Reading the interface between a minibinder and a Pseudomonas head-tail adaptor

The target is a head-tail adaptor protein from Pseudomonas, possibly just one domain of it. Its site is a patch of strands, loops and a little helix, and the binder is a helical protein of 79 residues.

Target sequence: MASSIGTREPESGELDRRITIRLREDLPVDDADLDAVFTQPRHRWAKIRAVGTAVYTDSVQTDDKITHRMWVRLLGGVTTSHEVVAGGKIYRVKRCAPWGAGKRFTLIEVEELGQQQEEGGLYG

Starting binder: SKRIELIGLALDLAFSVKKHPEKFEEYLEEFAEEAKKILGKKKTESFVREIRKLFEEYEKDPDKFEAELIKLAEKYLNQ

In silico complex, binder last:
Amino acid sequence: MASSIGTREPESGELDRRITIRLREDLPVDDADLDAVFTQPRHRWAKIRAVGTAVYTDSVQTDDKITHRMWVRLLGGVTTSHEVVAGGKIYRVKRCAPWGAGKRFTLIEVEELGQQQEEGGLYG
Amino acid sequence: SKRIELIGLALDLAFSVKKHPEKFEEYLEEFAEEAKKILGKKKTESFVREIRKLFEEYEKDPDKFEAELIKLAEKYLNQ
């Protein structure tokens, strides 16, 4: 029992949520303001599990809340500058690391920020 | 790395097609949009044409489709 808990790889059937991982870039619009621009969307099948209660990952309180864990197959280049969209909700990436004995998965730990806003943006 | 990005993308396409072969063109379109950022437009158009041929050949054998798709991705990584 204990040996199957910490690093168990997701089964294929558990990768049942379609997610979009995208890069958030803040572009200046004037001296004091930034606009968020989302680029480089990547679409993956993911296992998503809530962590029950919010989990703080460091002794520093700001921006270290984890609300969900998401597993995807082999995916590189995901950083804290990325967001995930899934099921109409937006999540901020807090940590990303290889998962499993063969590193065949990537674990993305995220904070749920809220519902996706319906907004007509410029094409980007 | 470029290799991790392209192989990971190819694995996702193969998995998507295994789950929903009837949505092949939808997932191929998603694949193409990402692949352009890795390989550029011209190589991606060539890759997409070859993927369609693989799907026609191996639609009913998703594990073989995946294996052949990965071999094809390796070909484009070595160009």
């Amino acid at each position: 029992m204990a040996s199957s808990i910490g690093t168990r790889e997701p089964e294929s059937g558990e990768l049942d949520r379609r997610i979009t991982i995208r890069l958030r870039e803040d572009l200046p619009v004037d001296d004091a303001d930034l606009d968020a621009v989302f680029t480089q969307p990547r679409h993956r099948w993911a296992k998503i599990r809530a962590v029950g209660t919010a989990v703080y990952t460091d002794s520093v309180q700001t921006d270290d809340k984890i609300t969900h864990r998401m597993w995807v197959r082999l995916l590189g280049g995901v950083t804290t500058s990325h967001e995930v969209v899934a099921g109409g909700k937006i999540y901020r990436v807090k940590r990303c690391a290889p998962w499993g004995a063969g590193k065949r998965f990537t674990l993305i730990e995220v904070e749920e920020l809220g519902q996706q806003q319906e907004e007509g943006g410029l094409y980007g | 790395s470029k290799r991790i990005e392209l192989i990971g993308l190819a694995l996702d396409l193969a998995f998507s097609v295994k789950k929903h072969p009837e949505k092949f063109e939808e997932y191929l379109e998603e694949f193409a949009e990402e692949a352009k950022k890795i390989l550029g437009k011209k190589k991606t158009e060539s890759f997409v044409r070859e993927i369609r041929k693989l799907f026609e050949e191996y639609e009913k054998d998703p594990d073989k489709f995946e294996a052949e798709l990965i071999k094809l991705a390796e070909k484009y990584l070595n160009q």

On the target's strands lie D16, R18, R42, H43, R44, W45 and R73. Its loops add L15, L74, L75, G76, G102 and K103, and S12 sits in a helix. All structures and changes in binding described here come from computation, not experiment. Each mutant is built on and compared with the baseline, the best design so far.

The first mutant carries K19Q and E30V. Binder K19, in helix 1, hydrogen bonds to the backbone of target L15 and rests on target W45, while E30, in helix 2, forms a salt bridge with target R18 and touches H43. Predicted binding is reduced. Q19 makes no lasting contact, and V30 keeps H43 but has no charge to offer R18. A new salt bridge from binder E5 to target R42 apparently does not compensate.

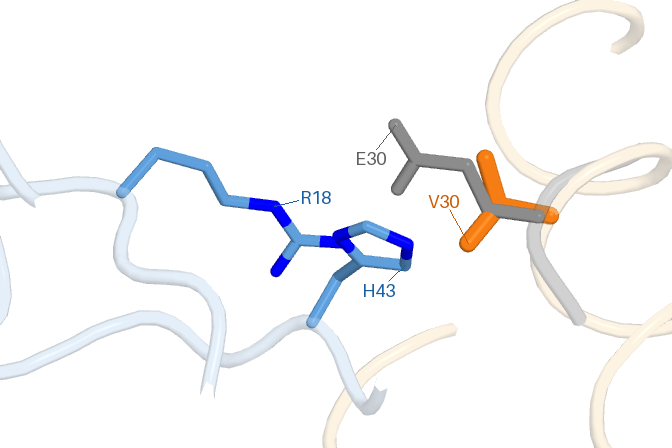
E30V beside target R18 and H43, with the old side chain gray, the new one orange and target residues blue. Here and below, any dashes link polar atoms that lie close in one sampled model; the description keeps to bonds found in a majority of the models.

Next come F15M, E30F and E66I. Binder F15, in helix 1, lies against target S12, L15 and W45, while E30 and E66, the latter in helix 4, pair with target R18 and R73 respectively. The modelled interaction gets much weaker, and no reliable pose emerges. Replacing both acids with hydrophobic residues plausibly leaves those arginines without partners.

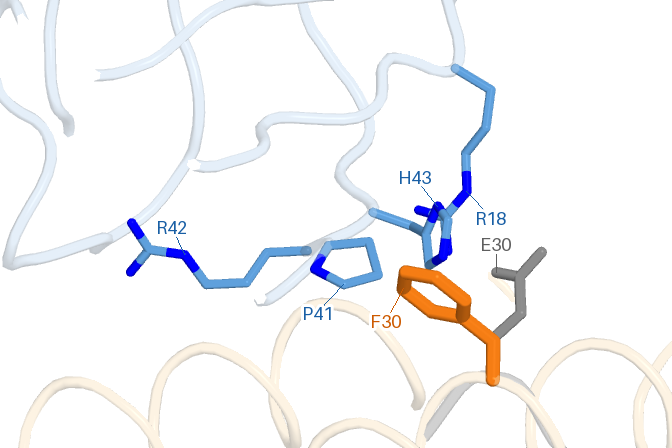
E30F laid onto the baseline pose, near target R18, R42 and H43.

D12Y is combined with K19M. Binder D12, in helix 1, forms a salt bridge with target R18, lies against R44 and hydrogen bonds to the W45 backbone; K19 reaches target L15 and W45. This pair is predicted to weaken binding greatly. The binder adopts another pose, with Y12 against target I5, R95, A97, W99 and L107 and hydrogen bonded to E109, and M19 out of steady contact. A bulky, neutral ring probably cannot fill the aspartate's role.

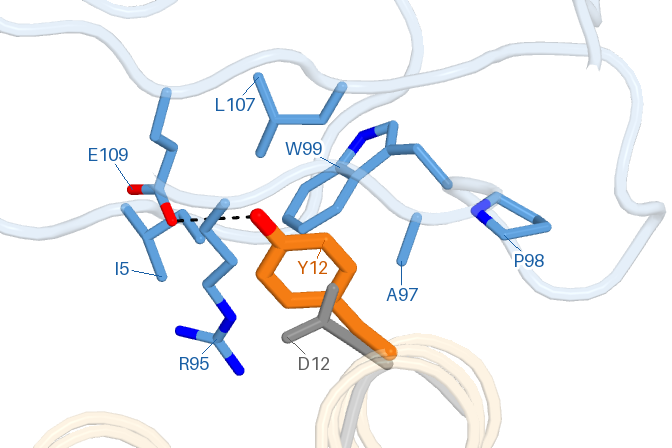
D12Y with the old binder laid onto the new pose, near target R95, W99 and E109.

F15L, K19E and Y27R change binder residues that all touch target W45, with Y27 doing so from helix 2. The mutant is far inferior by the score and has no dependable pose. Reversing one charge and introducing another may spoil the packing around the tryptophan, although the substitutions cannot be judged separately.

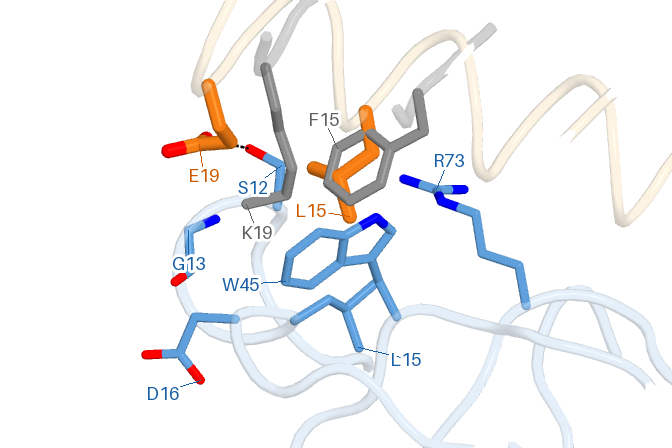
F15L and K19E near target L15, D16 and W45.

D12I, E34W and E66D alter binder acids. D12 pairs with target R18, and E66 with R73. E34, in helix 2, lies against target R42, hydrogen bonds to the H43 backbone and forms a salt bridge with R44. The combination is expected to hurt badly. Its placement is uncertain, but losing the charges at 12 and 34 seems a likelier cause than shortening the acid at 66.

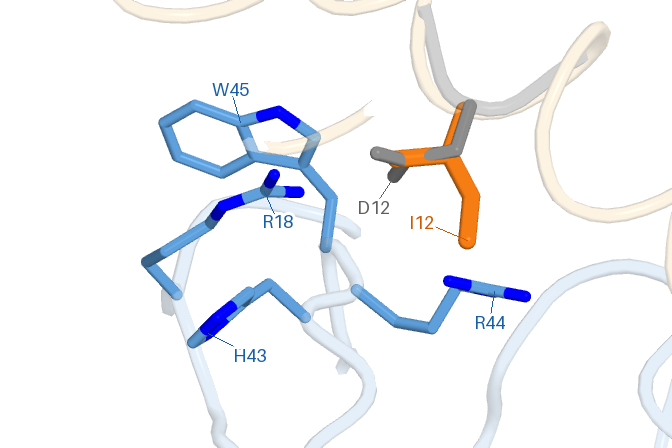
D12I laid onto the baseline pose, near target R18, R44 and W45.

F15L returns, now with Y27F. Both original binder rings rest on target W45, and F15 also touches target S12 and L15. Predicted binding is improved, and this mutant becomes the baseline. Binder L15 keeps target L15 and W45 but lets go of S12, while F27 holds W45 and adds R18. Both side chains remain hydrophobic and may fit the tryptophan better, though either could supply the gain.

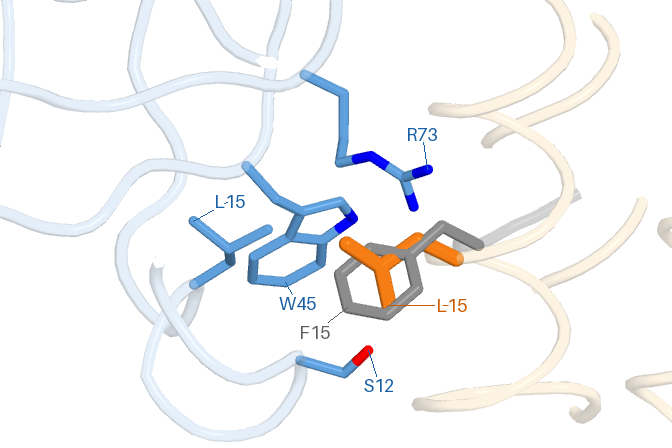
F15L among target S12, L15, W45 and R73.

E5K and E34K reverse two binder charges. In this baseline E5, in helix 1, pairs with target R42 and touches G76, and E34 engages R42, H43 and R44. Binding is predicted to weaken sharply. No trustworthy pose is found, consistent with repulsion between the lysines and the target's arginines.

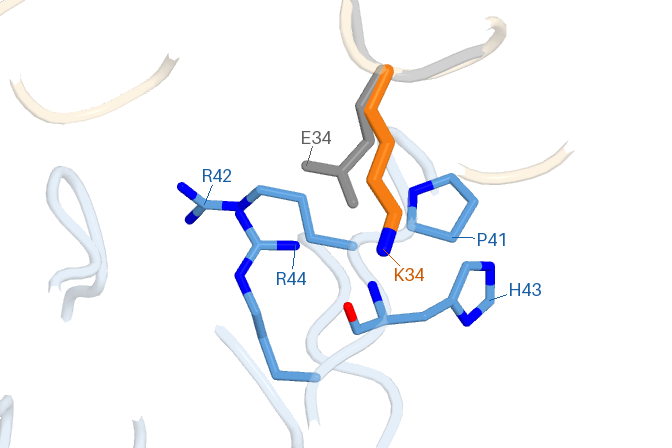
E34K laid onto the baseline pose, near target R42, H43 and R44.

Another mutant combines I7L, D12V and E34A. Binder I7, in helix 1, only grazes target L74, whereas D12 and E34 form salt bridges with target R18 and R44 respectively. By the score it is greatly inferior, with no settled pose. The replacements at 12 and 34 are small, which points to lost charge and hydrogen bonding more than crowding.

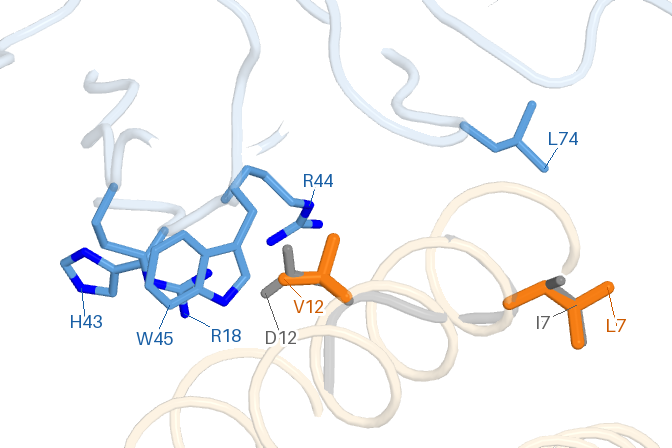
D12V and I7L laid onto the baseline pose, near target R18, W45 and L74.

E5Q and G8A both fall in helix 1, where E5 contacts target R42 and G76, and G8 brushes target R44 and L74. Predicted binding is essentially unchanged, and the baseline stays. Q5 loses steady contact, while A8 reaches target R73. Either the E5 salt bridge matters little or the added methyl group offsets its loss.

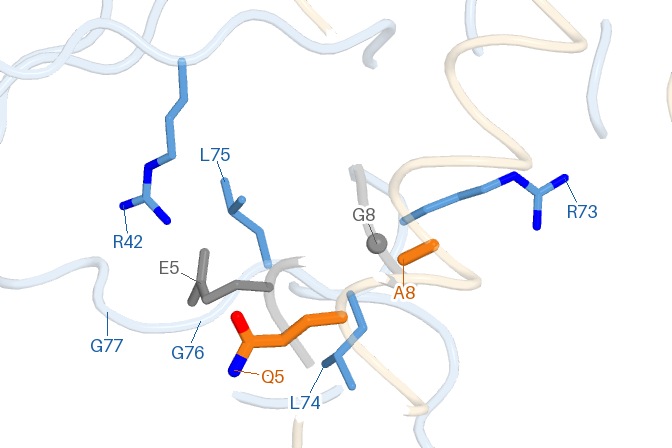
G8A and E5Q near target R42, R73, L74 and G76.

K19P, E30R and K37E follow. Binder K19 contacts target L15 and W45, E30 pairs with target R18, and K37, in helix 2, skims target Q40 and P41. The modelled interaction becomes far weaker and the pose unreliable. Proline can disrupt a helix, and arginine at 30 would face another positive charge, so either could be responsible.

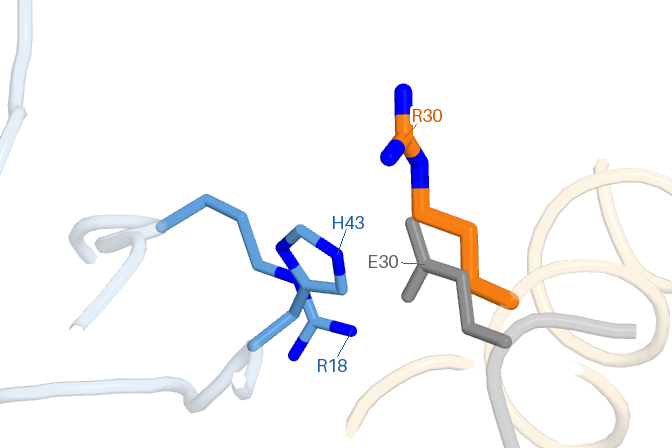
E30R beside target R18 and H43.

L15N and S16E, in helix 1, arrive with E34A. The binder's L15 rests on target L15 and W45, its S16 hydrogen bonds to W45, and its E34 pairs with R44. These substitutions are expected to hurt severely. No credible pose remains, perhaps because polar groups now face a hydrophobic patch while a salt bridge is also lost.

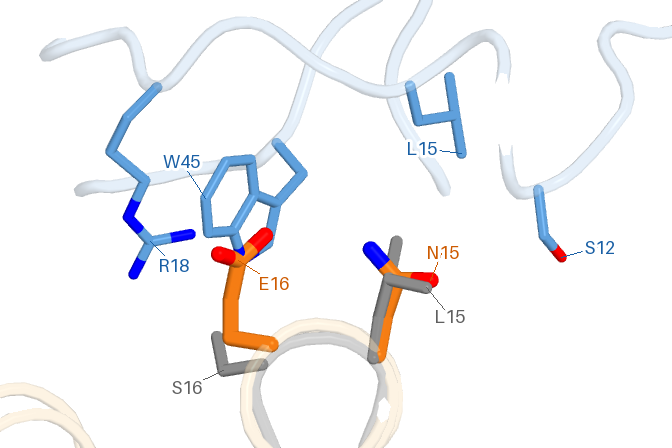
S16E and L15N laid onto the baseline pose, near target L15, R18 and W45.

E5D, G8Q and D12M run along helix 1, where E5 meets target R42, G8 lies close to R44 and L74, and D12 engages R18, R44 and W45. Predicted binding is greatly reduced, and the binder cannot be placed with confidence. Methionine lacks the aspartate's polar chemistry, and glutamine may crowd the space that glycine left open.

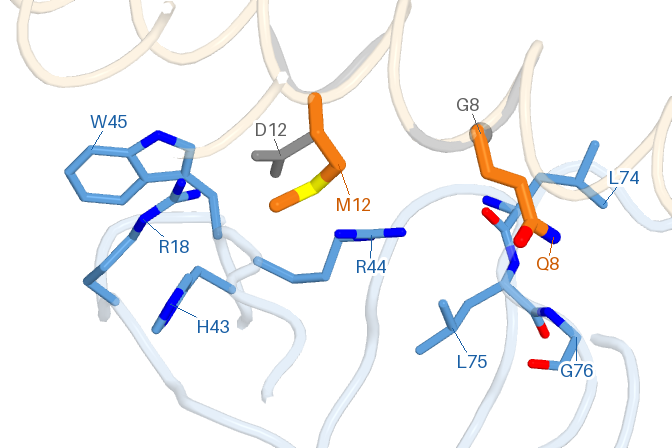
D12M and G8Q laid onto the baseline pose, near target R18, R44 and L74.

I4R and L11S replace hydrophobic residues of helix 1 that lie against target L74 and R73 respectively. The modelled interaction gets weaker. Yet R4 touches target L74 and K103 and hydrogen bonds to the backbone of G102 and K103, and S11 still meets R73. The contacts do not explain the loss, though serine offers less packing surface and arginine adds charge beside a lysine.

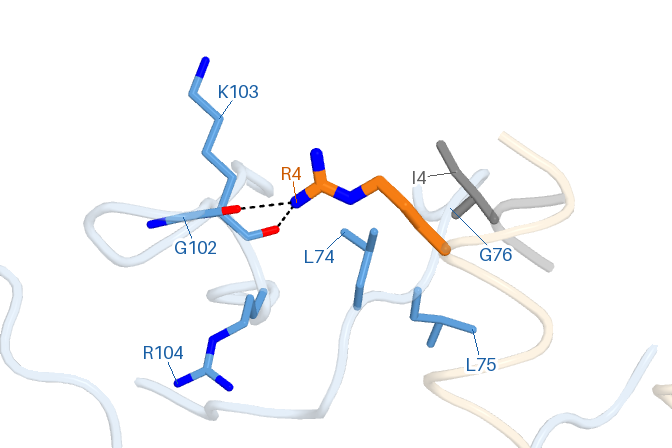
I4R near target L74, G102 and K103.

I4E, L6F and S16G also lie in helix 1. I4 rests on target L74, L6 has no stable target contact, and S16 hydrogen bonds to target W45. This mutant is superior by the score and is carried forward as the baseline. E4 only grazes target L74, G102 and K103, F6 stays out of contact, and G16 just brushes W45. Elsewhere, binder E5 gains target L74, and binder E34 trades its hydrogen bond to H43 for a salt bridge with R42, while binder F27 leaves target R18. A subtle repositioning may help, but these contacts give no clear explanation.

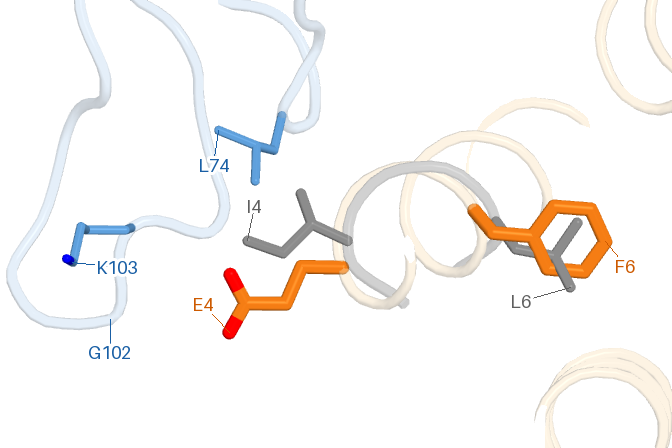
I4E and L6F with the old binder laid onto the new pose, near target L74, G102 and K103.

E4M is paired with K19L. Binder E4 lightly touches target L74, G102 and K103, and K19 now only rests on target W45. The modelled interaction stays about level, so neither substitution is kept. M4 grazes L74, L19 keeps W45, and binder E34 loses its salt bridge with target R42. Leucine can apparently stand in for the hydrocarbon part of lysine here.

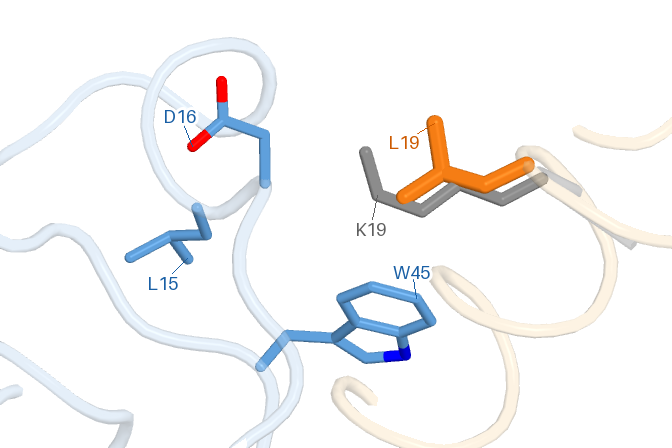
K19L beside target L15, D16 and W45.

L15F restores the original ring and comes with E45S. Binder L15 lies against target L15 and W45; binder E45, in helix 3, has no steady target contact. The pair is predicted to weaken binding. F15 regains target S12, and S45 remains out of contact. Together with the earlier gain from F15L and Y27F, this suggests that leucine fits better, although neither comparison isolates it.

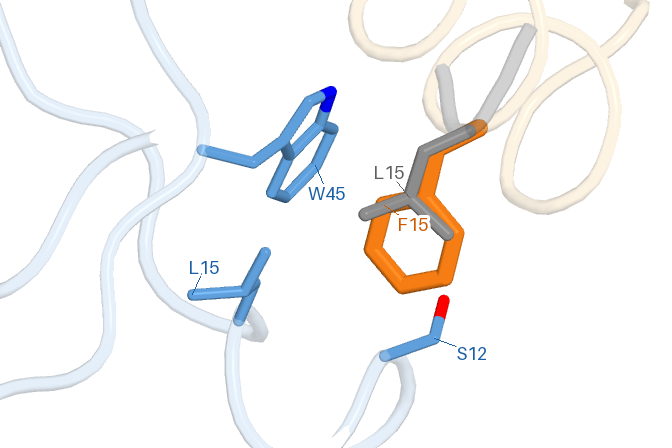
L15F among target S12, L15 and W45.

The best design overall carries I4E, L6F, F15L, S16G and Y27F. It is far superior to the start by the score, and its interface is modelled with confidence.

Final binder: SKREEFIGLALDLALGVKKHPEKFEEFLEEFAEEAKKILGKKKTESFVREIRKLFEEYEKDPDKFEAELIKLAEKYLNQ

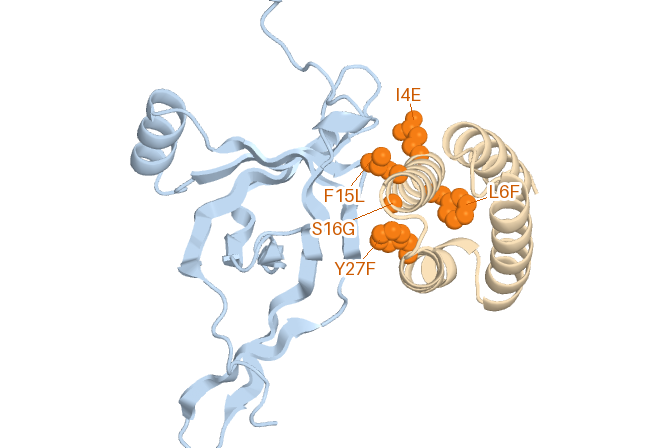
The final complex, with the target pale blue, the binder pale orange and side chains that differ from the start as orange spheres.

The predictions favor a binder that meets this target's arginines with acids and its tryptophan with hydrophobic side chains. Binder D12 and E30 pair with target R18, D12 also hydrogen bonds to the W45 backbone, and binder E34 pairs with target R42 and R44. Every mutant that replaces one of these acids has weaker predicted binding, though always alongside other substitutions. Around target W45, the preferred arrangement has binder L15, F27, H20 and a side chain with a substantial hydrocarbon portion at 19, with glycine accepted at 16. Binder L11 covers target R73, and binder E5 rests on target L74 and L75 and hydrogen bonds to the G76 backbone, although positions 4 and 5 tolerate some variation. The predictions argue against neutralizing or reversing the acids at 12, 30 and 34, putting polar residues at 15 or 27, placing proline at 19, and assuming that extra contacts alone make a better design.